The binder covers a mostly helical surface of the target, an HdeA/HdeB family protein from Alphaproteobacteria, where a patch of aromatic and aliphatic side chains is bordered by polar and charged ones.

Target sequence: MKLVIAICCTTMLVTCQEAAAATPALSAVDFSTMSCEQFWQRTPASDRGPFLFWLSGYFGHKKSSPVLDPASFTEKTKALADYCAKQPGDNVLSAAEKAFSD

Starting binder, a nanobody (VHH) of 123 residues: QWQLVESGGGLVQAGGSLRLSCTASGFISDDIITGWYRQTAGNEREWVAFISSGGSTNYADSVKGRFTISRDNAKNTVYLQMNSLKPEDTAVYYCAAFLIFVRGGRIRFPEYWGQGTPVTVSS

Folding the sequences together gives this model.
Amino acid sequence: MKLVIAICCTTMLVTCQEAAAATPALSAVDFSTMSCEQFWQRTPASDRGPFLFWLSGYFGHKKSSPVLDPASFTEKTKALADYCAKQPGDNVLSAAEKAFSD
Amino acid sequence: QWQLVESGGGLVQAGGSLRLSCTASGFISDDIITGWYRQTAGNEREWVAFISSGGSTNYADSVKGRFTISRDNAKNTVYLQMNSLKPEDTAVYYCAAFLIFVRGGRIRFPEYWGQGTPVTVSS
């Protein structure tokens, strides 16, 4: 189902493969150059969760806290999304700092 | 299982209005964002509008001032009011939700999409 290679063409898989080949495989991600809009609207859903965990850990390190509290993480993630809706042009790293640093 | 069901699409003349609805069969309060995307034949889906769990909204430049997204939590429904429609707005419109919840001690980020509702704006 998730393969739904049929999405691109049931008869010829070539078209799907070409579209997939256009996607960068191992690009570095620099959150300091990424806007809120890019993070929330243009990042694949499968990447957003891992990126949120990474940002949470990045700022947890800055405040010397190795703790991941699921309730707090959830609240902060919702706050980040709400902030980013109001400020779509803002840098997502700066926005995440406000959400995850407290 | 969460399901999103779009409705309200159809044929409308340029300058007209439509209201799209996106109703969730599950509890929407776990969402981070819910929104609308659209797709024309042969093109990538493009973002149109979203609303955060806190109620903040944002819009793509191409629809700003013409479209309004809103939510009715009692009905688990998100609306897209589309005014001053143009032929360029012709597309299949999809509702999507990005959620966060804890299940079995794990934080999960499921994503749900509706099946799409066609909108045609005639000149």

Residues are numbered sequentially along each chain, not by an antibody scheme. At the start, the binder's CDR3 lies across the target's Leu52, Phe53, Pro70 and Phe73, and CDR1 meets the target's Trp40, Thr77 and Lys78. CDR2 sits against the target's Asp82, Ala85 and Lys86, while framework residue Trp47 rests on the target's Gln41.

All structures and outcomes here are computed predictions, plausible but unverified by experiment. Each design is made by editing the best design so far, and its edits are carried forward only if predicted binding improves.

## Design 1: CDR2

The edits are Phe50Ile, Ser52Phe and Ser56Met. Phe50 rests on the target's Gln41 and Ala85, both serines hydrogen-bond to its Asp82, and Ser56 also meets its Lys86. The resulting binder is predicted to hold the target more loosely than the starting design.

Ile50 keeps only the target's Gln41. Phe52 and Met56 find packing around the target's Ala85, but the hydrogen bonds to Asp82 disappear. Leaving that carboxylate without its partners may cost more than the new packing returns.

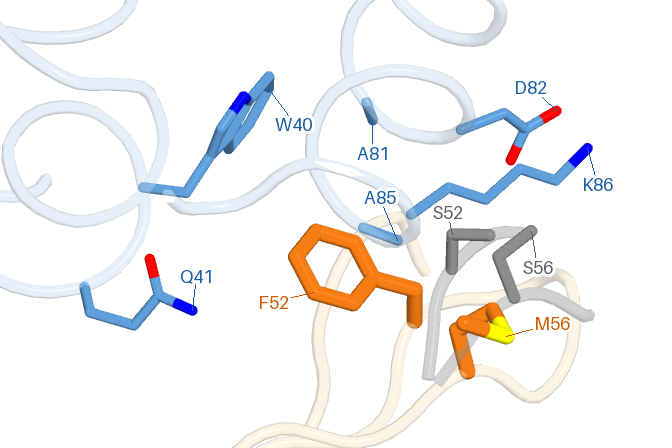
Ser52Phe and Ser56Met near the target's Trp40, Asp82, Ala85 and Lys86, with old side chains gray, new ones orange and target residues blue. Here and below, any dashes link polar atoms that lie close in one sampled model; the text follows the consensus of the predictions, so the two can differ.

## Design 2: CDR1 and CDR3

Ser29Gly is paired with Phe98Ser. The backbone of Ser29 hydrogen-bonds to the target's Lys78, and Phe98 lies against the target's Trp40 and Arg48. This variant is expected to be less able to bind.

The binder shifts, Gly29 only grazes the target's Trp40 and Gln41, and Ser98 finds no lasting partner. The binder's Ile32 and Phe50 also lose contacts. Removing the ring plausibly takes away an anchor, though a more flexible CDR1 could contribute.

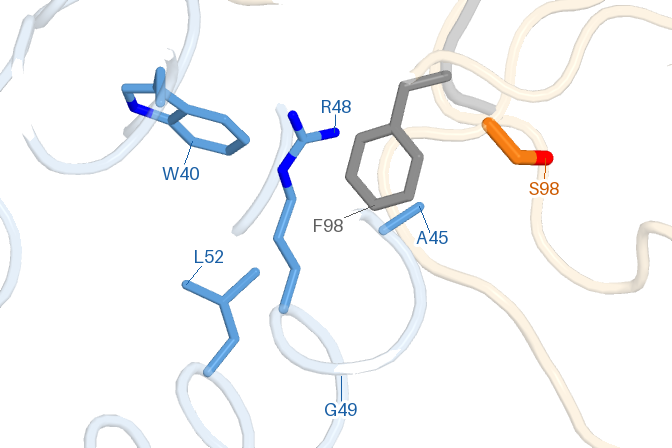
Phe98Ser with the target's Trp40, Arg48 and Leu52.

## Design 3: CDR1 and CDR3

This design combines Ser29Asp, Ile33Tyr and Phe109Leu. Ser29 bonds to the target's Lys78, Ile33 brushes its Trp40 and Ala81, and Phe109 covers its Gly49, Leu52, Phe53 and Phe73. The model estimates that binding is essentially unchanged, so the starting design stays.

Asp29 preserves the backbone hydrogen bond. Tyr33 packs against the target's Trp40 and Arg48 and hydrogen-bonds to the latter. Leu109 falls short of the target's Leu52, which the binder's Phe98 now reaches. A gain at one position may offset a loss at another.

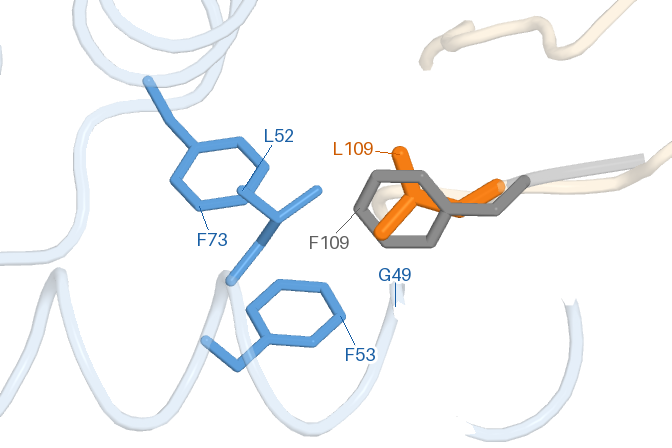
Phe109Leu with the target's Gly49, Leu52, Phe53 and Phe73.

## Design 4: position 98

Phe98Asn, on its own, replaces the ring beside the target's Trp40 and Arg48 with an amide. The predicted outcome is a greatly destabilized complex.

The model can no longer place the binder reliably, so there are no new contacts to read. A small polar group probably cannot replace the broad face that phenylalanine offers to tryptophan and arginine.

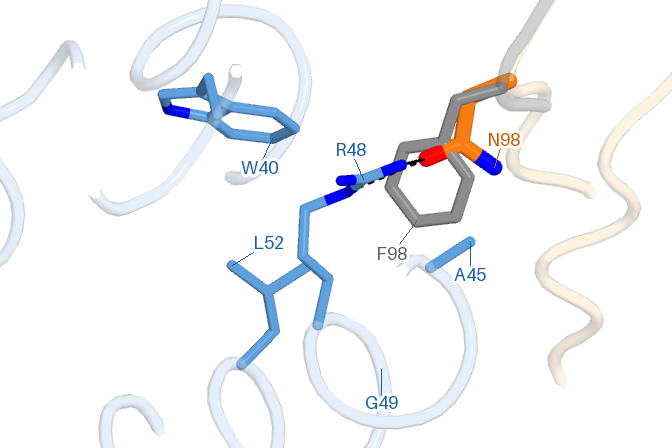
Phe98Asn with the target's Trp40, Arg48 and Leu52.

## Design 5: position 55

Gly55Asp adds an acidic side chain where the binder only skims the target's Asp82. The resulting binder is predicted to be about as tight as the best design so far, and the edit is not kept.

Asp55 remains at the fringe, while the binder's Ser56 gains packing against the target's Asp82. The two carboxylates presumably stay far enough apart to avoid much repulsion.

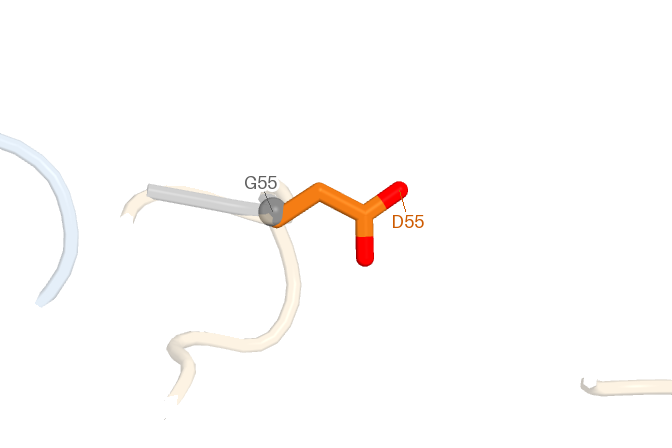
Gly55Asp, with no target residue near enough to be drawn.

## Design 6: position 98

Phe98Asp puts a negative charge in place of the ring that meets the target's Trp40 and Arg48. The variant is expected to leave the binder less able to bind.

The binder adopts a different pose, in which Asp98 has no persistent contact. No salt bridge to the target's Arg48 appears, suggesting that this site rewards packing more than a complementary charge.

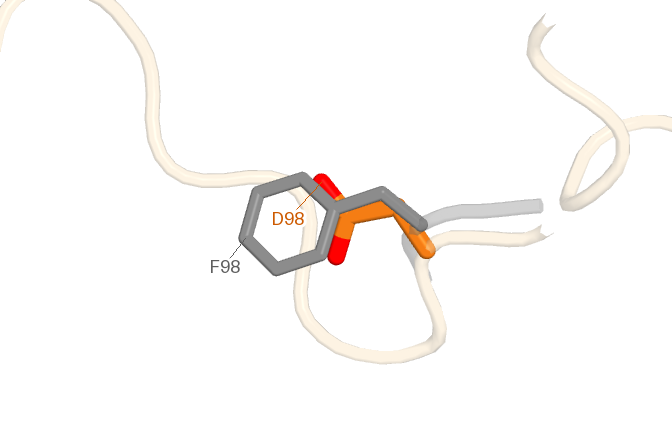
Phe98Asp, with the old binder laid onto the new pose and no target residue near enough to be drawn.

## Design 7: CDR2 and CDR3

The edits are Asn58Trp and Phe109Ile. Asn58 touches the target's Ala85 and Pro88, and Phe109 sits among its Gly49, Leu52, Phe53 and Phe73. The model estimates that the pair sharply diminishes binding.

No dependable arrangement of the complex emerges. Tryptophan may be too bulky at the edge, or branched isoleucine may fit poorly where a flat ring lay; the two effects cannot be separated.

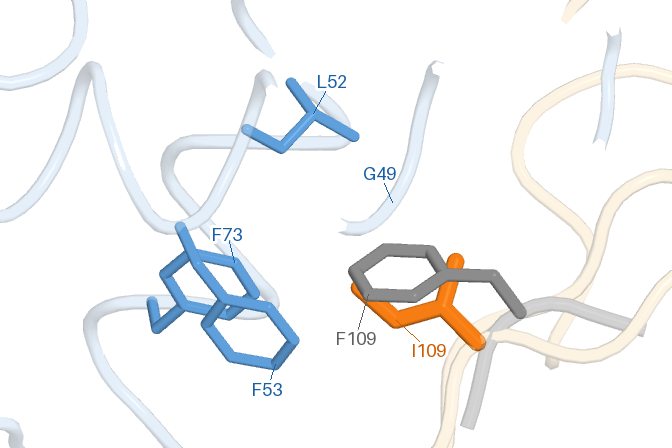
Phe109Ile with the target's Gly49, Leu52, Phe53 and Phe73.

## Design 8: position 28

Ile28Thr makes a CDR1 residue smaller and more polar. Ile28 has no regular contact with the target. The predicted outcome is a more stable complex, and the edit is carried forward.

Thr28 has no regular contact either, so its contacts do not explain the gain. An indirect effect on the shape of the loop is possible.

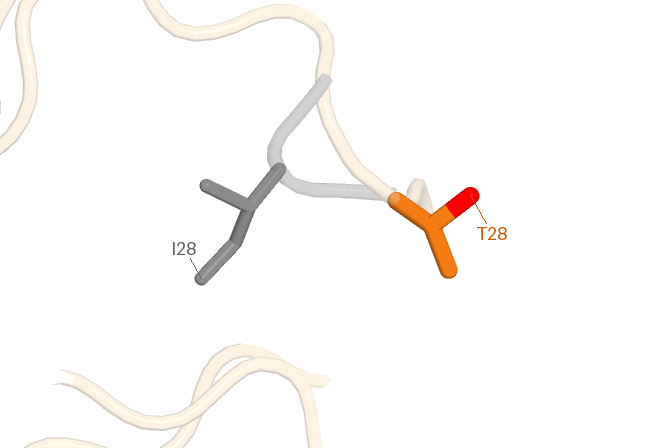
Ile28Thr, with the old binder laid onto the new pose and no target residue in drawing range.

## Design 9: CDR1 and CDR3

Ile33Phe comes with Pro110Ala. In the best design so far, Ile33 leans on the target's Trp40, and Pro110 has no stable partner on the target. The resulting binder is predicted to be tighter, and both edits are kept.

Phe33 spans the target's Trp40 and Arg48, while Ala110 remains unengaged. The binder's Trp47 gains a hydrogen bond to the target's Gln41, and its Ile100 gains contact with the target's Thr77. The ring's greater reach is a plausible cause, though removing proline could also help CDR3 settle.

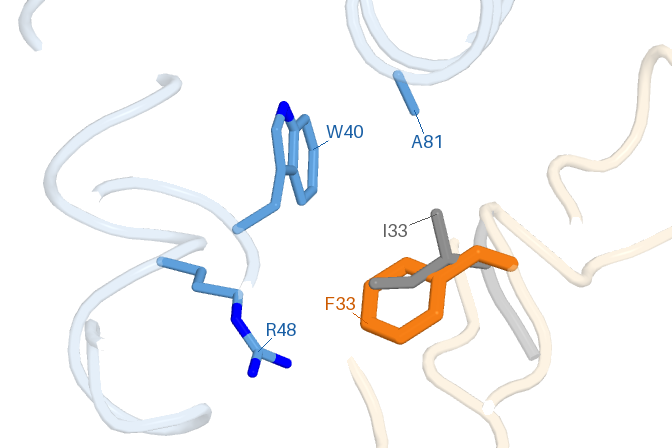
Ile33Phe with the target's Trp40, Arg48 and Ala81.

## Design 10: position 30

Asp30Asn removes the charge from a residue in glancing contact with the target's Lys78. The variant is expected to be about as able to bind as before, and is set aside.

Asn30 holds no contact, and the binder's Ile100 loses the target's Thr77. The aspartate apparently contributes little in this arrangement of the loop.

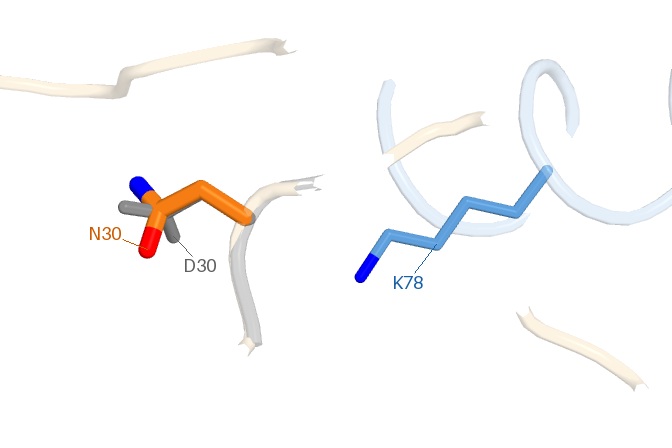
Asp30Asn with the target's Lys78.

## Design 11: CDR1 and CDR2

Phe33Ile is combined with Ser56Asn. Phe33 contacts the target's Trp40 and Arg48, while Ser56 hydrogen-bonds to its Asp82 and touches its Lys86. The model estimates that these edits diminish binding.

Ile33 meets the target's Trp40 and Ala81 but not Arg48, and Asn56 retains only the target's Lys86. The binder's Ser29 and Ile32 lose contacts too. A new salt bridge from binder Asp31 to target Lys78 and a backbone hydrogen bond from binder Gly54 to target Asp82 seem insufficient to compensate.

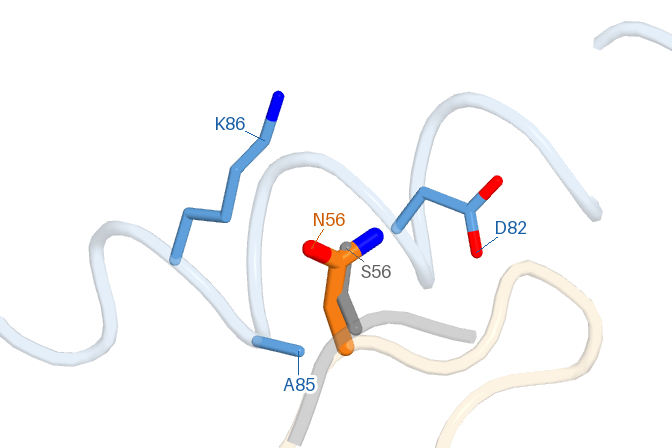
Ser56Asn with the target's Asp82, Ala85 and Lys86.

## Design 12: CDR3

The edits are Val102Glu and Phe109Met. Val102 rests on the target's Pro70, and Phe109 occupies the patch around its Phe53 and Phe73. The predicted outcome is a severely destabilized complex.

The binder's placement becomes uncertain. A charge beside nonpolar proline and a flexible chain in place of a rigid ring could each undermine the packing of CDR3.

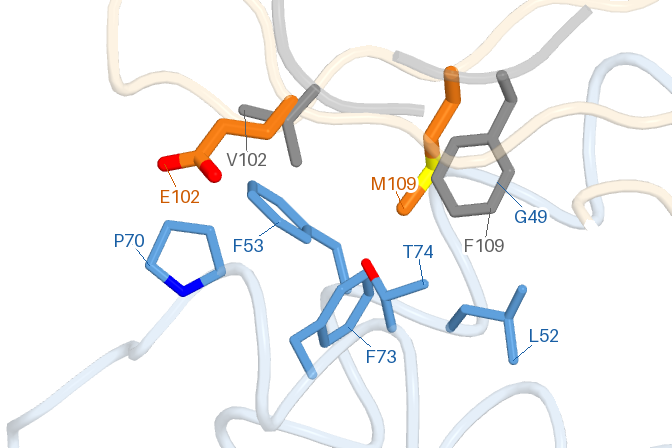
Phe109Met and Val102Glu with the target's Leu52, Phe53, Pro70 and Phe73.

## Design 13: position 32

Ile32Leu moves the branch point of a side chain lying against the target's Trp40 and Thr77. The resulting binder is predicted to be looser than the best design so far.

Leu32 keeps both partners and adds the target's Lys78. Despite other new packing, binder Ser29 loses its backbone hydrogen bond to that lysine, and binder Asn58 leaves target Ala85. Side-chain shape seems to matter here, perhaps because it sets how the loops sit.

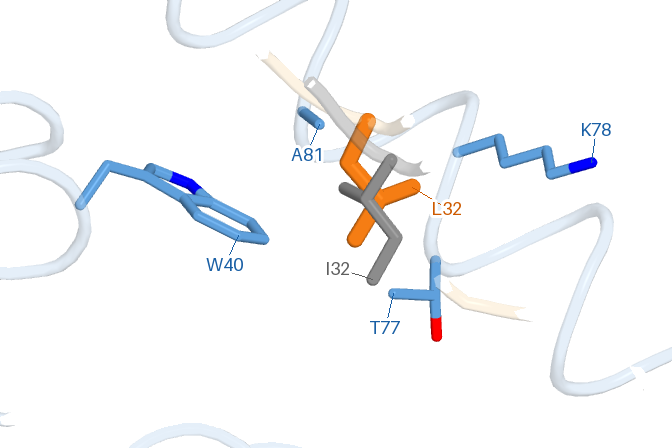
Ile32Leu with the target's Trp40, Thr77, Lys78 and Ala81.

## Design 14: CDR2 and CDR3

Ser56Arg is paired with Phe109Leu. Ser56 bonds to the target's Asp82 beside Lys86, and Phe109 covers the target's Gly49, Leu52, Phe53 and Phe73. The variant is expected to be far less able to bind.

Arg56 touches the target's Asp82 without the hydrogen bond and brings positive charge close to its Lys86. Leu109 misses the target's Leu52, and the binder's Ser29 and Trp47 lose hydrogen bonds. Since Phe109Leu is tolerated in design 3, arginine is the likelier cause, although the accompanying residues differ.

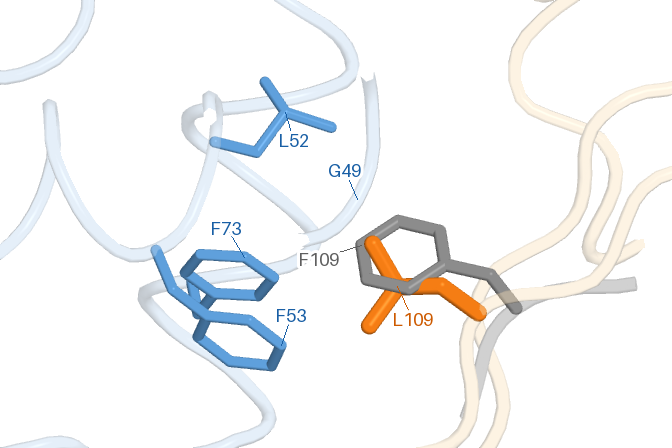
Phe109Leu among the target's Gly49, Leu52, Phe53 and Phe73.

## Design 15: CDR1 and CDR3

Ile32Glu and Ile107Asn make two nonpolar positions polar. Ile32 contacts the target's Trp40 and Thr77, and Ile107 its Phe53, Leu68, Pro70 and Phe73. The model estimates that binding falls steeply.

It settles on no trustworthy binding position. Burying polar groups against largely nonpolar surfaces strips them of water with little in return, which could apply to either edit.

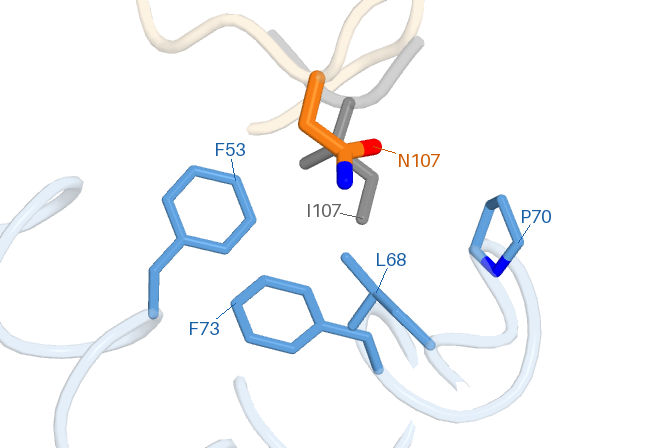
Ile107Asn, with the variant laid onto the earlier design's pose beside the target's Phe53, Leu68, Pro70 and Phe73.

## Design 16: all three CDRs

The edits are Phe33Tyr, Ser56Arg and Ile107Ala. Phe33 meets the target's Trp40 and Arg48, Ser56 its Asp82 and Lys86, and Ile107 the cluster around its Phe53 and Pro70. The predicted outcome is a much less stable complex.

The pose is too uncertain to assign contacts. Tyr33 is tolerated in design 3, so suspicion falls more on the arginine's charge and on the space that alanine would leave unfilled.

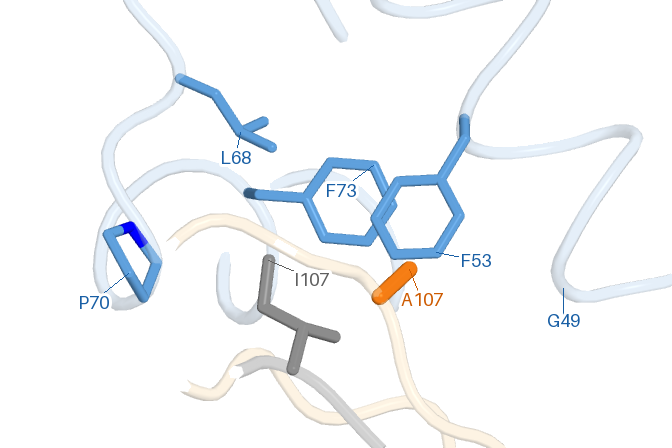
Ile107Ala, with the variant laid onto the earlier design's pose beside the target's Phe53, Leu68, Pro70 and Phe73.

## Design 17: CDR1 and CDR3

This design combines Asp31Ile, Leu99Val and Val102Phe. Asp31 grazes the target's Lys78, Leu99 has no consistent contact, and Val102 touches the target's Pro70. The resulting binder is predicted to be tighter than the best design so far, and all three edits are carried forward.

Each new residue has the same contacts as its predecessor. However, the binder's Asp30 now packs against the target's Thr74 and Lys78 and forms a salt bridge with the lysine. Binder Ser29 gives up its hydrogen bond, and binder Phe98 loses target Ala45. The gain may come from the salt bridge or from an aromatic face against proline, but no edit is isolated.

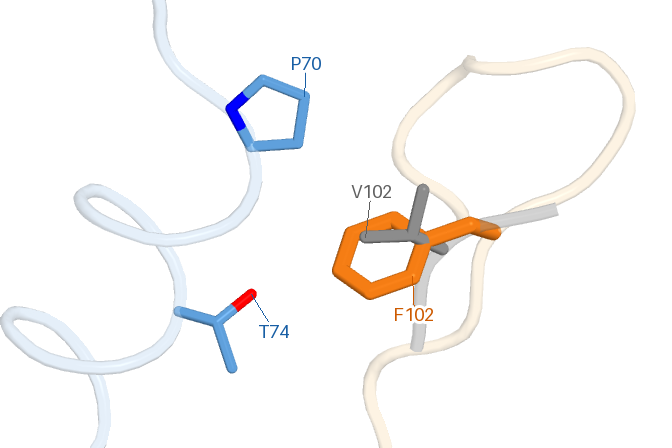
Val102Phe with the target's Pro70 and Thr74.

## Design 18: position 100

Ile100Asn introduces an amide where isoleucine lies on the target's Phe73, Thr74 and Thr77. The variant is expected to leave the binder less able to bind.

Asn100 hydrogen-bonds to the target's Thr74 but loses the other two partners, and the binder's Asp30 loses its packing and salt bridge. The new hydrogen bond probably cannot repay these losses.

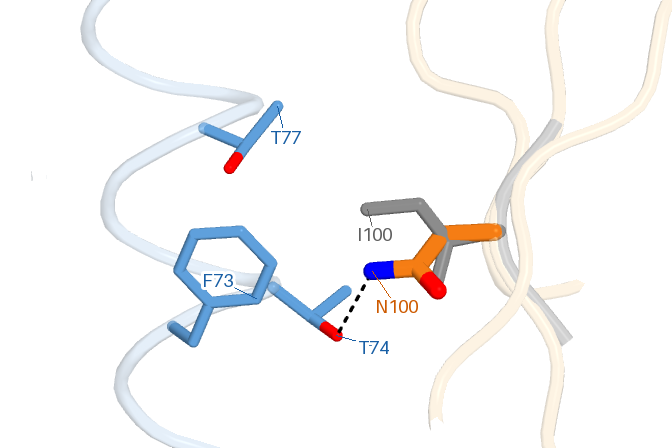
Ile100Asn with the target's Phe73, Thr74 and Thr77.

## Design 19: CDR1 and CDR3

The edits are Phe33Tyr, Phe98Ser and Phe102Val. Phe33 and Phe98 share the target's Trp40 and Arg48, Phe98 also reaches its Leu52, and Phe102 covers its Pro70. The model estimates that binding is greatly diminished.

Tyr33 keeps the target's Trp40 and hydrogen-bonds to its Arg48. Ser98 only brushes that arginine, and Val102 scarcely reaches the proline. Losing both CDR3 rings is the likely cause, consistent with the other replacements of Phe98.

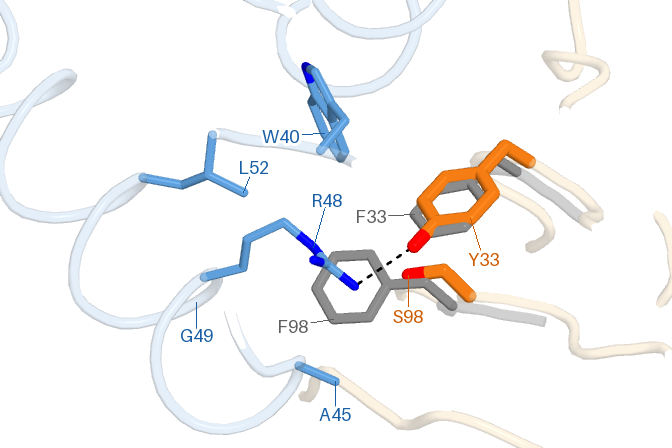
Phe98Ser and Phe33Tyr with the target's Trp40, Arg48 and Leu52.

## The best design overall

Design 17 is the best overall, with a confidently modelled interface and predicted binding far better than at the start. It carries Ile28Thr, Asp31Ile, Ile33Phe, Leu99Val, Val102Phe and Pro110Ala.

Final sequence: QWQLVESGGGLVQAGGSLRLSCTASGFTSDIIFTGWYRQTAGNEREWVAFISSGGSTNYADSVKGRFTISRDNAKNTVYLQMNSLKPEDTAVYYCAAFVIFFRGGRIRFAEYWGQGTPVTVSS

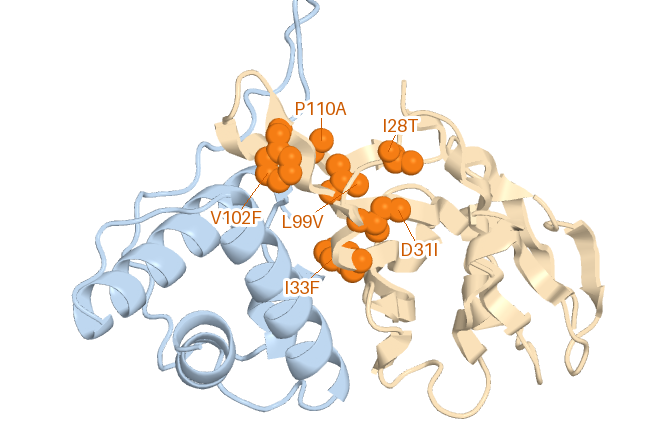
The whole final complex, with the target pale blue, the binder pale orange and the side chains that differ from the start as orange spheres.

## What this target wants from a binder

The predictions favor aromatic rings against the target's Trp40 and Arg48. The evidence is strongest for the binder's Phe98, with Phe33 alongside it. They also favor large nonpolar side chains over the target's Phe53, Pro70 and Phe73, supplied by the binder's Ile100, Phe102, Ile107 and Phe109, though only Ile100 is tested alone. At binder position 32, isoleucine is preferred to leucine.

Around this core, the favored contacts are polar. The binder's small Ser52 and Ser56 hydrogen-bond to the target's Asp82, and its Trp47 to the target's Gln41. The binder's Asp30 and Glu111 form salt bridges with the target's Lys78 and Arg48, respectively. Away from direct contact, threonine is favored over isoleucine at binder position 28.

The predictions argue against small or polar replacements at binder position 98 and an amide at 100. Less directly, from combined edits, they also discourage shrinking Ile107 or making it polar, placing acids at 32 or 102, and exchanging Ser52 or Ser56 for bulkier residues, especially an arginine beside the target's Lys86.